Stepwise mutation of a minibinder against an IS200-like transposase domain

Target, a transposase IS200-like domain-containing protein from the Bacteroidota/Chlorobiota group: MPHSYNKIWIHAIWATKARIPLVHQNIEQNVYQFISNQLREQGCPVRIINGMPDHIHCLFLLNPQKSIAEVIKQIKGSSSHFINQNNLIPEKFAWQTGYAAYSVSESGIEKVFQYIKCQKMHHRKKSFQEEYDAFIKLYGLNEH

Starting minibinder, 88 residues: MKKETIKDEKYIYKIKQEGNIVTARFYDKDGETLLGVMKLELKLDENGKPTEEYKQIAIHMPDTDLDEDEFVKLVKKALKSMKKLIAQ

Predicted structure:
């Protein structure tokens, strides 16, 4: 087929620098909306963005013409600039270097969506580091 | 299983194919610091044999001193090497 289209939903996860809880509820929607717009401008429709003050989850459809690395570099770079230029956070803001991203099967999209939607409730019991390490192990993304 | 180790001036790329999953791990020049991992899933033909069609299924950039511009370059180079291994 000359026009094969491969629908790849991506769940991406990254943190604030040093995991300092800076993206509080009073500004988080401005940050999420900006990231959502940047994803859409790259041809990556967004299903949901949510998180905690120290980290973010995105579920989006990957533009088949782009790598995951390119997309995430752009949205992390542009959103940190947006936050600083608009003084949304009193301190100089940066994201932590690094992230994890993995594809979500069509049958798994709703489960991942609910997981991301319920982030504030989920993290009453688990730290970000526990969550992140579990995903890295689950997808075989560790060193060995 | 197919595997290959590729080195350039700065980095080491360890690539392996296990069935229809191709994994690349990137290391600094000394081979001690993991700089990234990516995985591809190969489409199977009607006989269950891997083809050269793939989709990106996972990526991890650990927290290192590597900047994200350089990481994008690593990913591009790794992808070229993964495609070469698949074609063998």
């Amino acid at each position: 087929m000359p026009h094969s289209y491969n629908k790849i939903w991506i769940h991406a996860i990254w943190a604030t620098k040093a995991r300092i809880p800076l993206v509080h509820q009073n500004i988080e929607q401005n940050v999420y909306q900006f990231i959502s717009n940047q994803l859409r401008e790259q041809g990556c429709p967004v299903r949901i963005i949510n998180g905690m003050p120290d980290h973010i989850h995105c579920l989006f459809l990957l533009n088949p013409q782009k790598s995951i690395a390119e997309v995430i570099k752009q949205i992390k770079g542009s959103s940190s600039h947006f936050i600083n230029q608009n003084n949304l956070i009193p301190e100089k803001f940066a994201w932590q270097t690094g992230y994890a991203a993995y594809s979500v099967s069509e049958s798994g999209i709703e489960k991942v969506f609910q997981y991301i939607k319920c982030q504030k409730m989920h993290h009453r019991k688990k730290s970000f580091q526990e969550e992140y390490d579990a995903f890295i192990k689950l997808y075989g993304l560790n060193e060995h | 299983m197919k595997k290959e180790t590729i080195k350039d001036e700065k980095y080491i790329y360890k690539i392996k194919q296990e069935g229809n999953i191709v994994t690349a791990r990137f290391y600094d020049k000394d081979g001690e610091t993991l700089l990234g991992v990516m995985k591809l899933e190969l489409k199977l033909d009607e006989n269950g044999k891997p083809t050269e069609e793939y989709k990106q299924i996972a990526i991890h950039m650990p927290d290192t001193d590597l900047d994200e511009d350089e990481f994008v370059k690593l990913v591009k180079k790794a992808l070229k090497s993964m495609k070469k291994l698949i074609a063998q």

In the starting model, binder strand 5 and the following loop ran alongside a target strand, with binder I57, I59 and M61 pairing backbone to backbone with target S103, A101 and Y99. Binder helix 1 covered target A69 and Y99 and formed salt bridges with target E70, K73 and K76. Binder H60 and neighbouring strands met the target's C-terminal region around L141. Nothing was measured: all structures and outcomes here were computed by a predictive model.

Step 1. Should M61K be made, the prediction ran, recognition of the target would improve. The lysine kept this loop position's backbone pairing and packing with target Y99, and exchanged packing on target G98 for a hydrogen bond to the T97 backbone. Binder D63 moved its hydrogen bond from target Q96 to the G98 backbone, and binder T64 gained one to target T97. This polar network may explain the gain. M61K was carried forward.

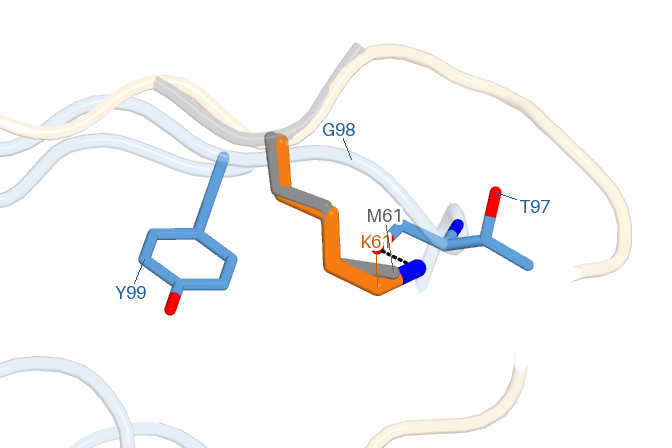
M61K beside target T97, G98 and Y99, with the old side chain gray, the new one orange and target residues blue. Each close-up shows one of several predicted models, with close polar atoms joined by dashes; a bond that most other predictions lack is treated as absent in the text.

Step 2. D63E with F71Y, predicted effect: strongly unfavorable for binding. Binder E63 gained a salt bridge with target R19 but lost the hydrogen bond to target G98. In helix 1, Y71 touched target A69 and Y99 as phenylalanine had. A disturbed loop or a poorly accommodated hydroxyl could have been responsible. Neither mutation was kept.

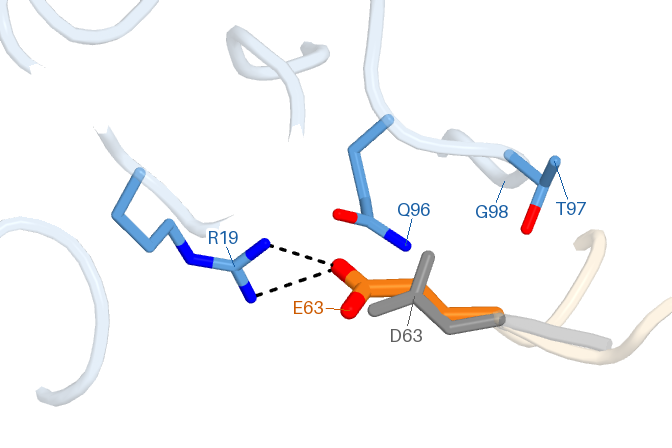
D63E with target R19, Q96, T97 and G98.

Step 3. The I57L mutant was expected to bind the target much as the running best did. Leucine lost the packing against target S103 but preserved the backbone hydrogen bonds to it, suggesting that the main chain mattered more at this strand position. I57 stayed.

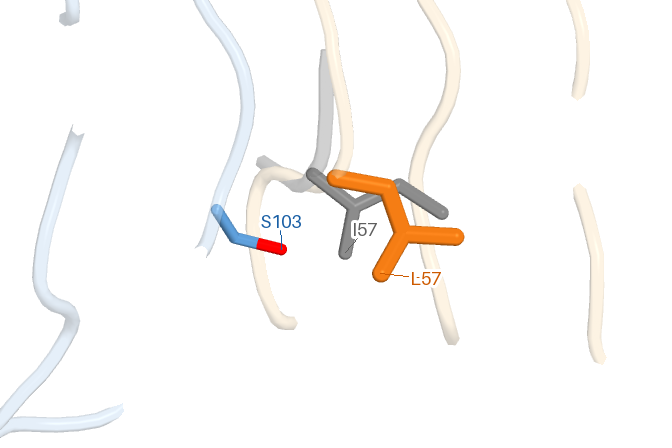
I57L next to target S103.

Step 4. Against the running best, F71E was predicted to make a much poorer binder. Glutamate hydrogen-bonded to target Y99 and still lay against it, but no longer touched target A69. The new bond probably could not repay the cost of removing a ring and placing a charge on a largely nonpolar patch. F71 was retained.

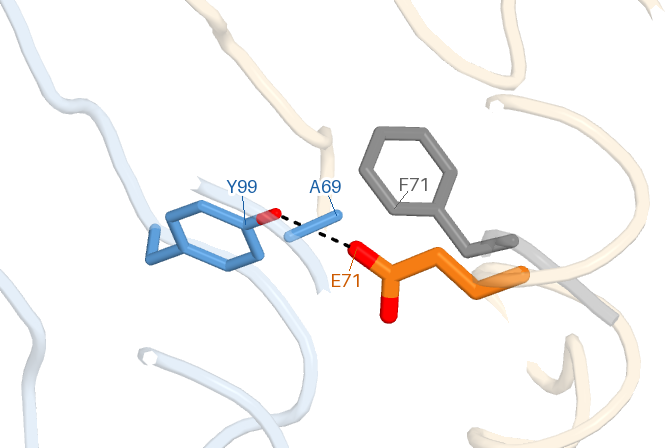
F71E with target A69 and Y99.

Step 5. I57V, when placed in the running best, left computed binding about where it was. The smaller, still beta-branched valine maintained both strand pairing and packing with target S103. Binder K39 gained a hydrogen bond to the target G140 backbone, with no evident benefit. The mutation was not adopted.

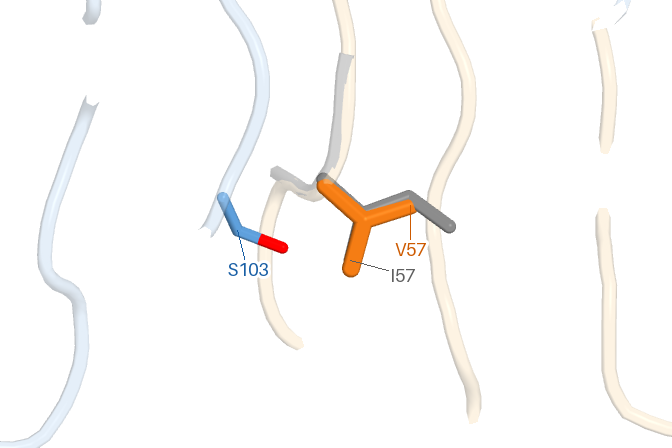
I57V next to target S103.

Step 6. When K55R and I59Y were introduced together, predicted binding held roughly steady. The pose nevertheless shifted. Binder position 55 moved from target I8 to S103, and Y59 left target I68 and A101 to lie against A100, Y132, I136 and L141. Binder Q56 took over from I57 in pairing with target S103, suggesting that strand 5 could slide by a residue at little net cost. Both mutations were set aside.

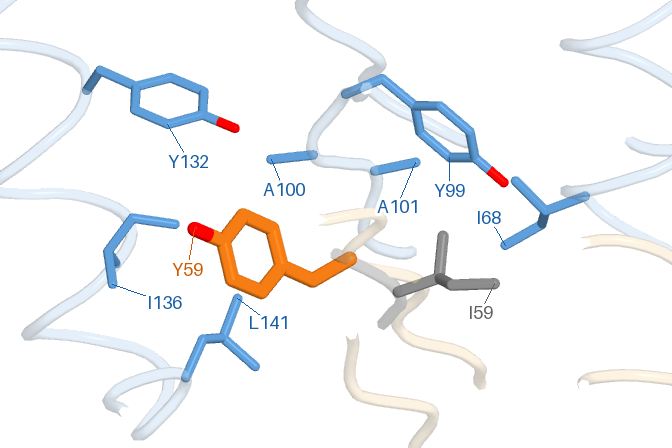
I59Y among target I68, Y99, A100, A101, Y132, I136 and L141.

Step 7. Were E68Y made, modelled recognition of the target would continue essentially unaltered. On helix 1, tyrosine replaced the salt bridge to target K76 with a hydrogen bond and added packing on target T97 and Y99. It also bonded to the T97 backbone, while binder K61 lost its bond there. Gains and losses appeared to cancel, and E68 stayed.

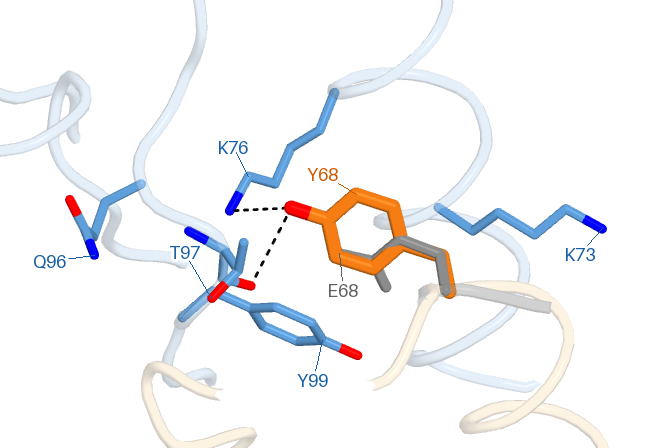
E68Y with target K73, K76, T97 and Y99.

Step 8. V37Y with H60A, predicted effect: unfavorable for binding. On strand 4, Y37 rested on target L141 as valine had. On strand 5, alanine gave up the histidine's hydrogen bonds to target Y132 and the L141 backbone, along with its packing on I136, and only grazed the target. That loss seemed the likelier cause, though neither mutation was tested alone. Both were dropped.

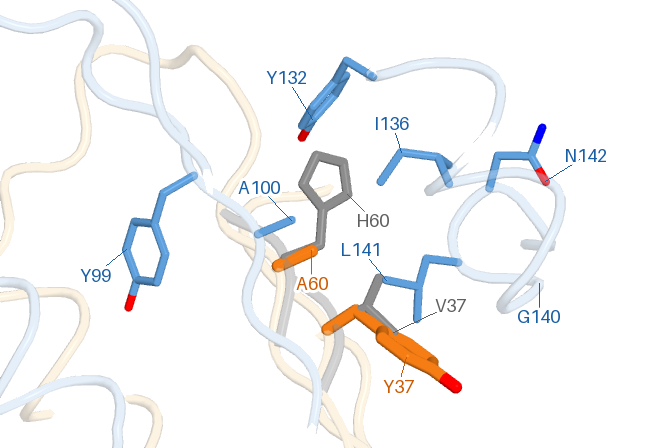
H60A and V37Y near target Y99, A100, Y132, I136 and L141.

Step 9. The I59V, V72D double mutant was expected to bind less avidly than the running best. V59 kept its backbone pairing with target A101 but packed against Y99 in place of A101. In helix 1, D72 lost contact with target A69 and formed a salt bridge with K73, while sitting close to the like-charged target E70. Repulsion and reduced nonpolar packing were both plausible causes. Neither mutation was kept.

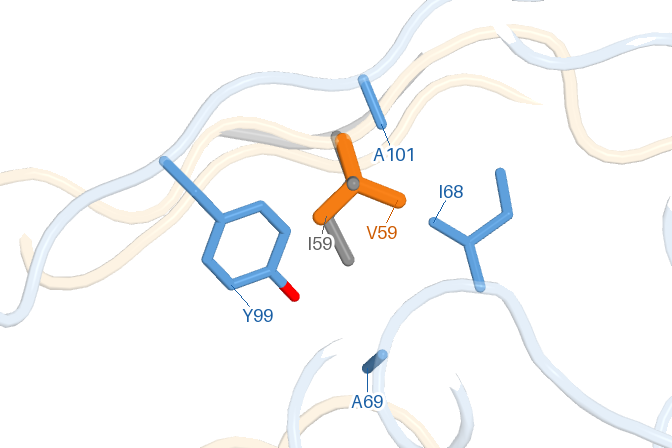
I59V with target I68, A69, Y99 and A101.

Step 10. Against the running best, D63F was predicted to yield a far poorer binder. The ring lay against target Q96, G98 and Y132, but the aspartate's hydrogen bond to the G98 backbone disappeared, as did the bond from binder K61 to target T97. In this pose, the loop apparently depended more on polar contacts than on bulk. D63 remained.

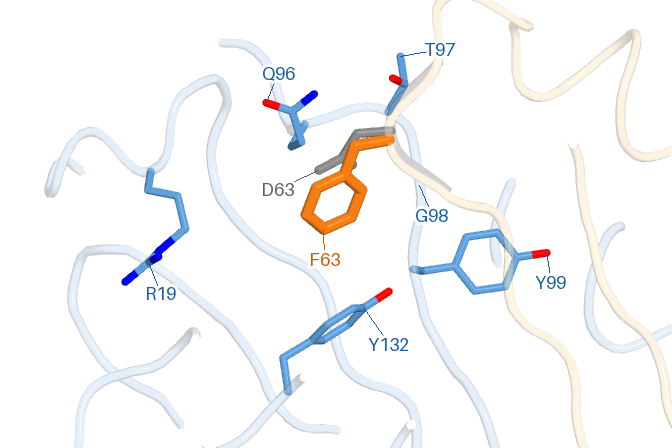
D63F with target R19, Q96, T97, G98, Y99 and Y132.

Step 11. I57T and H60L, when placed in the running best, shifted predicted binding favorably. The binder also moved on the target. L60 left the histidine's site by target Y132, I136 and L141, settling against G98 and Y99 and pairing with the Y99 backbone. T57 lay on target Y102, and binder Q56 now paired with target S103. Binder R25, L34 and K39 lost contacts near the target's C terminus. The strand had apparently slipped by a residue into a better fit, although neither mutation could be credited alone. Both were carried forward.

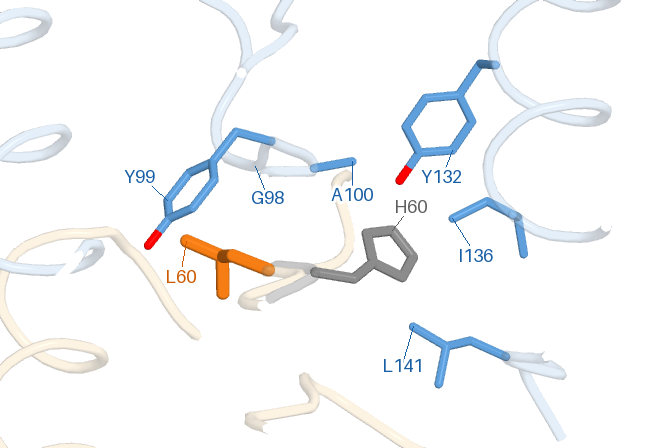
H60L among target G98, Y99, A100, Y132, I136 and L141.

Step 12. When K55R was introduced into the new running best, computed binding stayed about level. Arginine kept this strand residue's charge and its contact with target S103, and also reached target Y5. The extra reach seemed to add little, and K55 was retained.

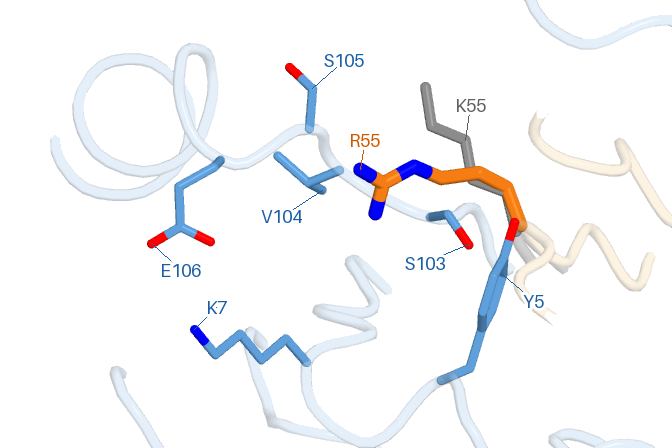
K55R with target Y5, K7 and S103 through E106.

Step 13. Should E53D and L60P be made, recognition of the target was predicted to deteriorate sharply. Binder E53 had hydrogen-bonded to target S4, and L60 had paired with target Y99. The mutant could not be placed reliably on the target, so its contacts were unknown. Proline lacks an amide hydrogen and fits strands poorly, making broken pairing a reasonable guess, but E53D may have contributed. Both were discarded.

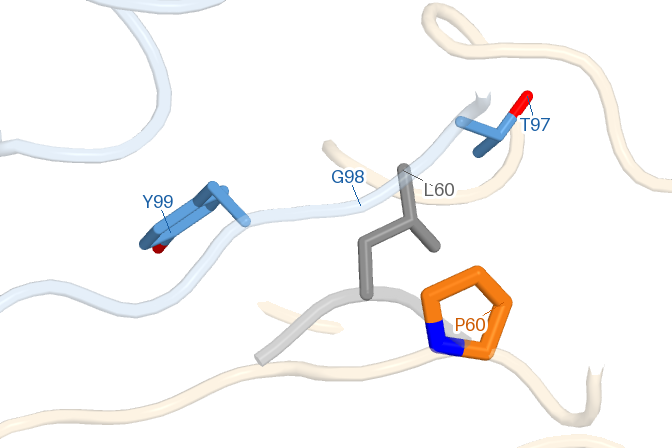
L60P with target T97, G98 and Y99.

Step 14. Y54T, predicted effect: favorable for binding. The strand 5 tyrosine had rested on target I8. Threonine only brushed target N6 and I8, while binder E53 came to lie against I8. Threonine's preference for strands may have helped, but the contacts did not clearly explain the gain. Y54T was carried forward.

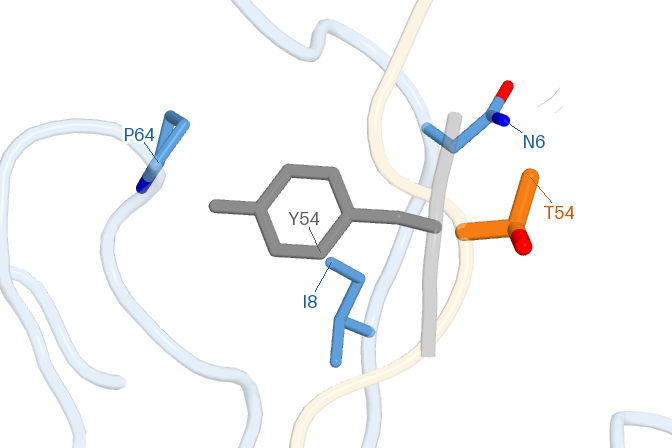
Y54T with target N6, I8 and P64.

Step 15. The F71I mutant was expected to bind far less avidly than the running best. Isoleucine touched target Y99 but not A69, and binder Q56 and A58 lost contacts with target I68. Gains elsewhere, including a salt bridge from binder K76 to target E70, did not compensate. Hydrophobicity alone seemed insufficient without the ring's reach and flat shape. F71 stayed.

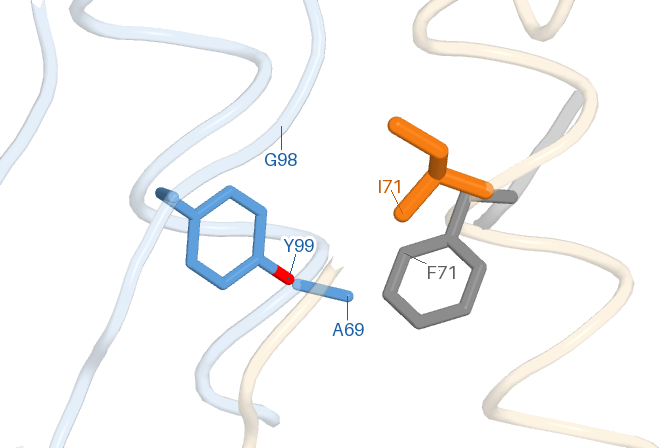
F71I with target A69, G98 and Y99.

Step 16. Against the running best, K83R was predicted to leave binding essentially unchanged. Neither side chain made a lasting target contact from this helix 1 position, which probably explains the indifference. Binder V37 lost its contact with target L141 at no apparent cost. The mutation was not kept.

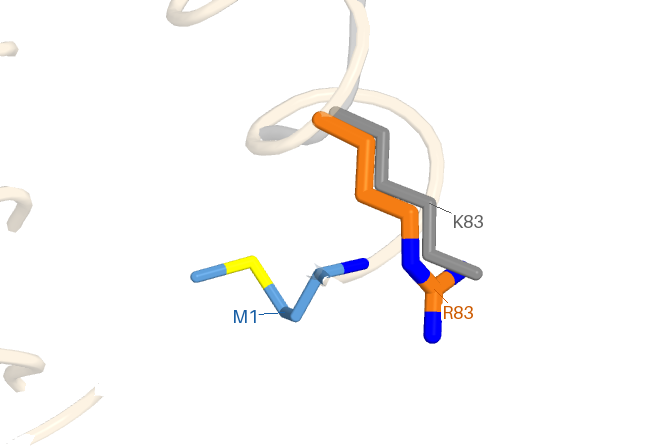
K83R with target M1.

The overall best design came from step 14. It carried Y54T, I57T, H60L and M61K, and was predicted to bind far better than the start, with a confidently modelled interface.

Final sequence: MKKETIKDEKYIYKIKQEGNIVTARFYDKDGETLLGVMKLELKLDENGKPTEETKQTAILKPDTDLDEDEFVKLVKKALKSMKKLIAQ

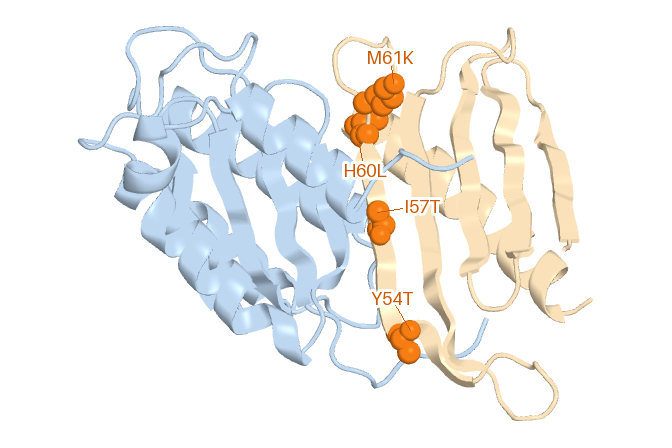
The whole final complex, with the target pale blue, the binder pale orange and side chains that differ from the start as orange spheres.

The predictions favored a binder that paired its strand with the target's. In the final model, binder Q56, A58 and L60 made backbone hydrogen bonds with target S103, A101 and Y99. Between them, binder T57 lay on target Y102, and nonpolar I59 covered target A100, Y102 and L141. Threonine at 54 was favored, as was threonine at 57 together with leucine at 60. Lysine at 61 helped in the original pose but ended up against target L141, where its value was not retested.

On binder helix 1, the predictions favored phenylalanine at 71, spanning target A69 and Y99. Around it, the best design kept small nonpolar V72 and V75 over target A69, and acidic E68 and D69 facing target K76 and K73, though tyrosine was tolerated at 68. The clearest changes to avoid were a charged or aliphatic replacement for F71 and, in the original pose, phenylalanine for D63. Alanine or proline at 60, glutamate at 63, tyrosine at 71 and aspartate at 72 also accompanied weaker predicted binding, each alongside a second mutation.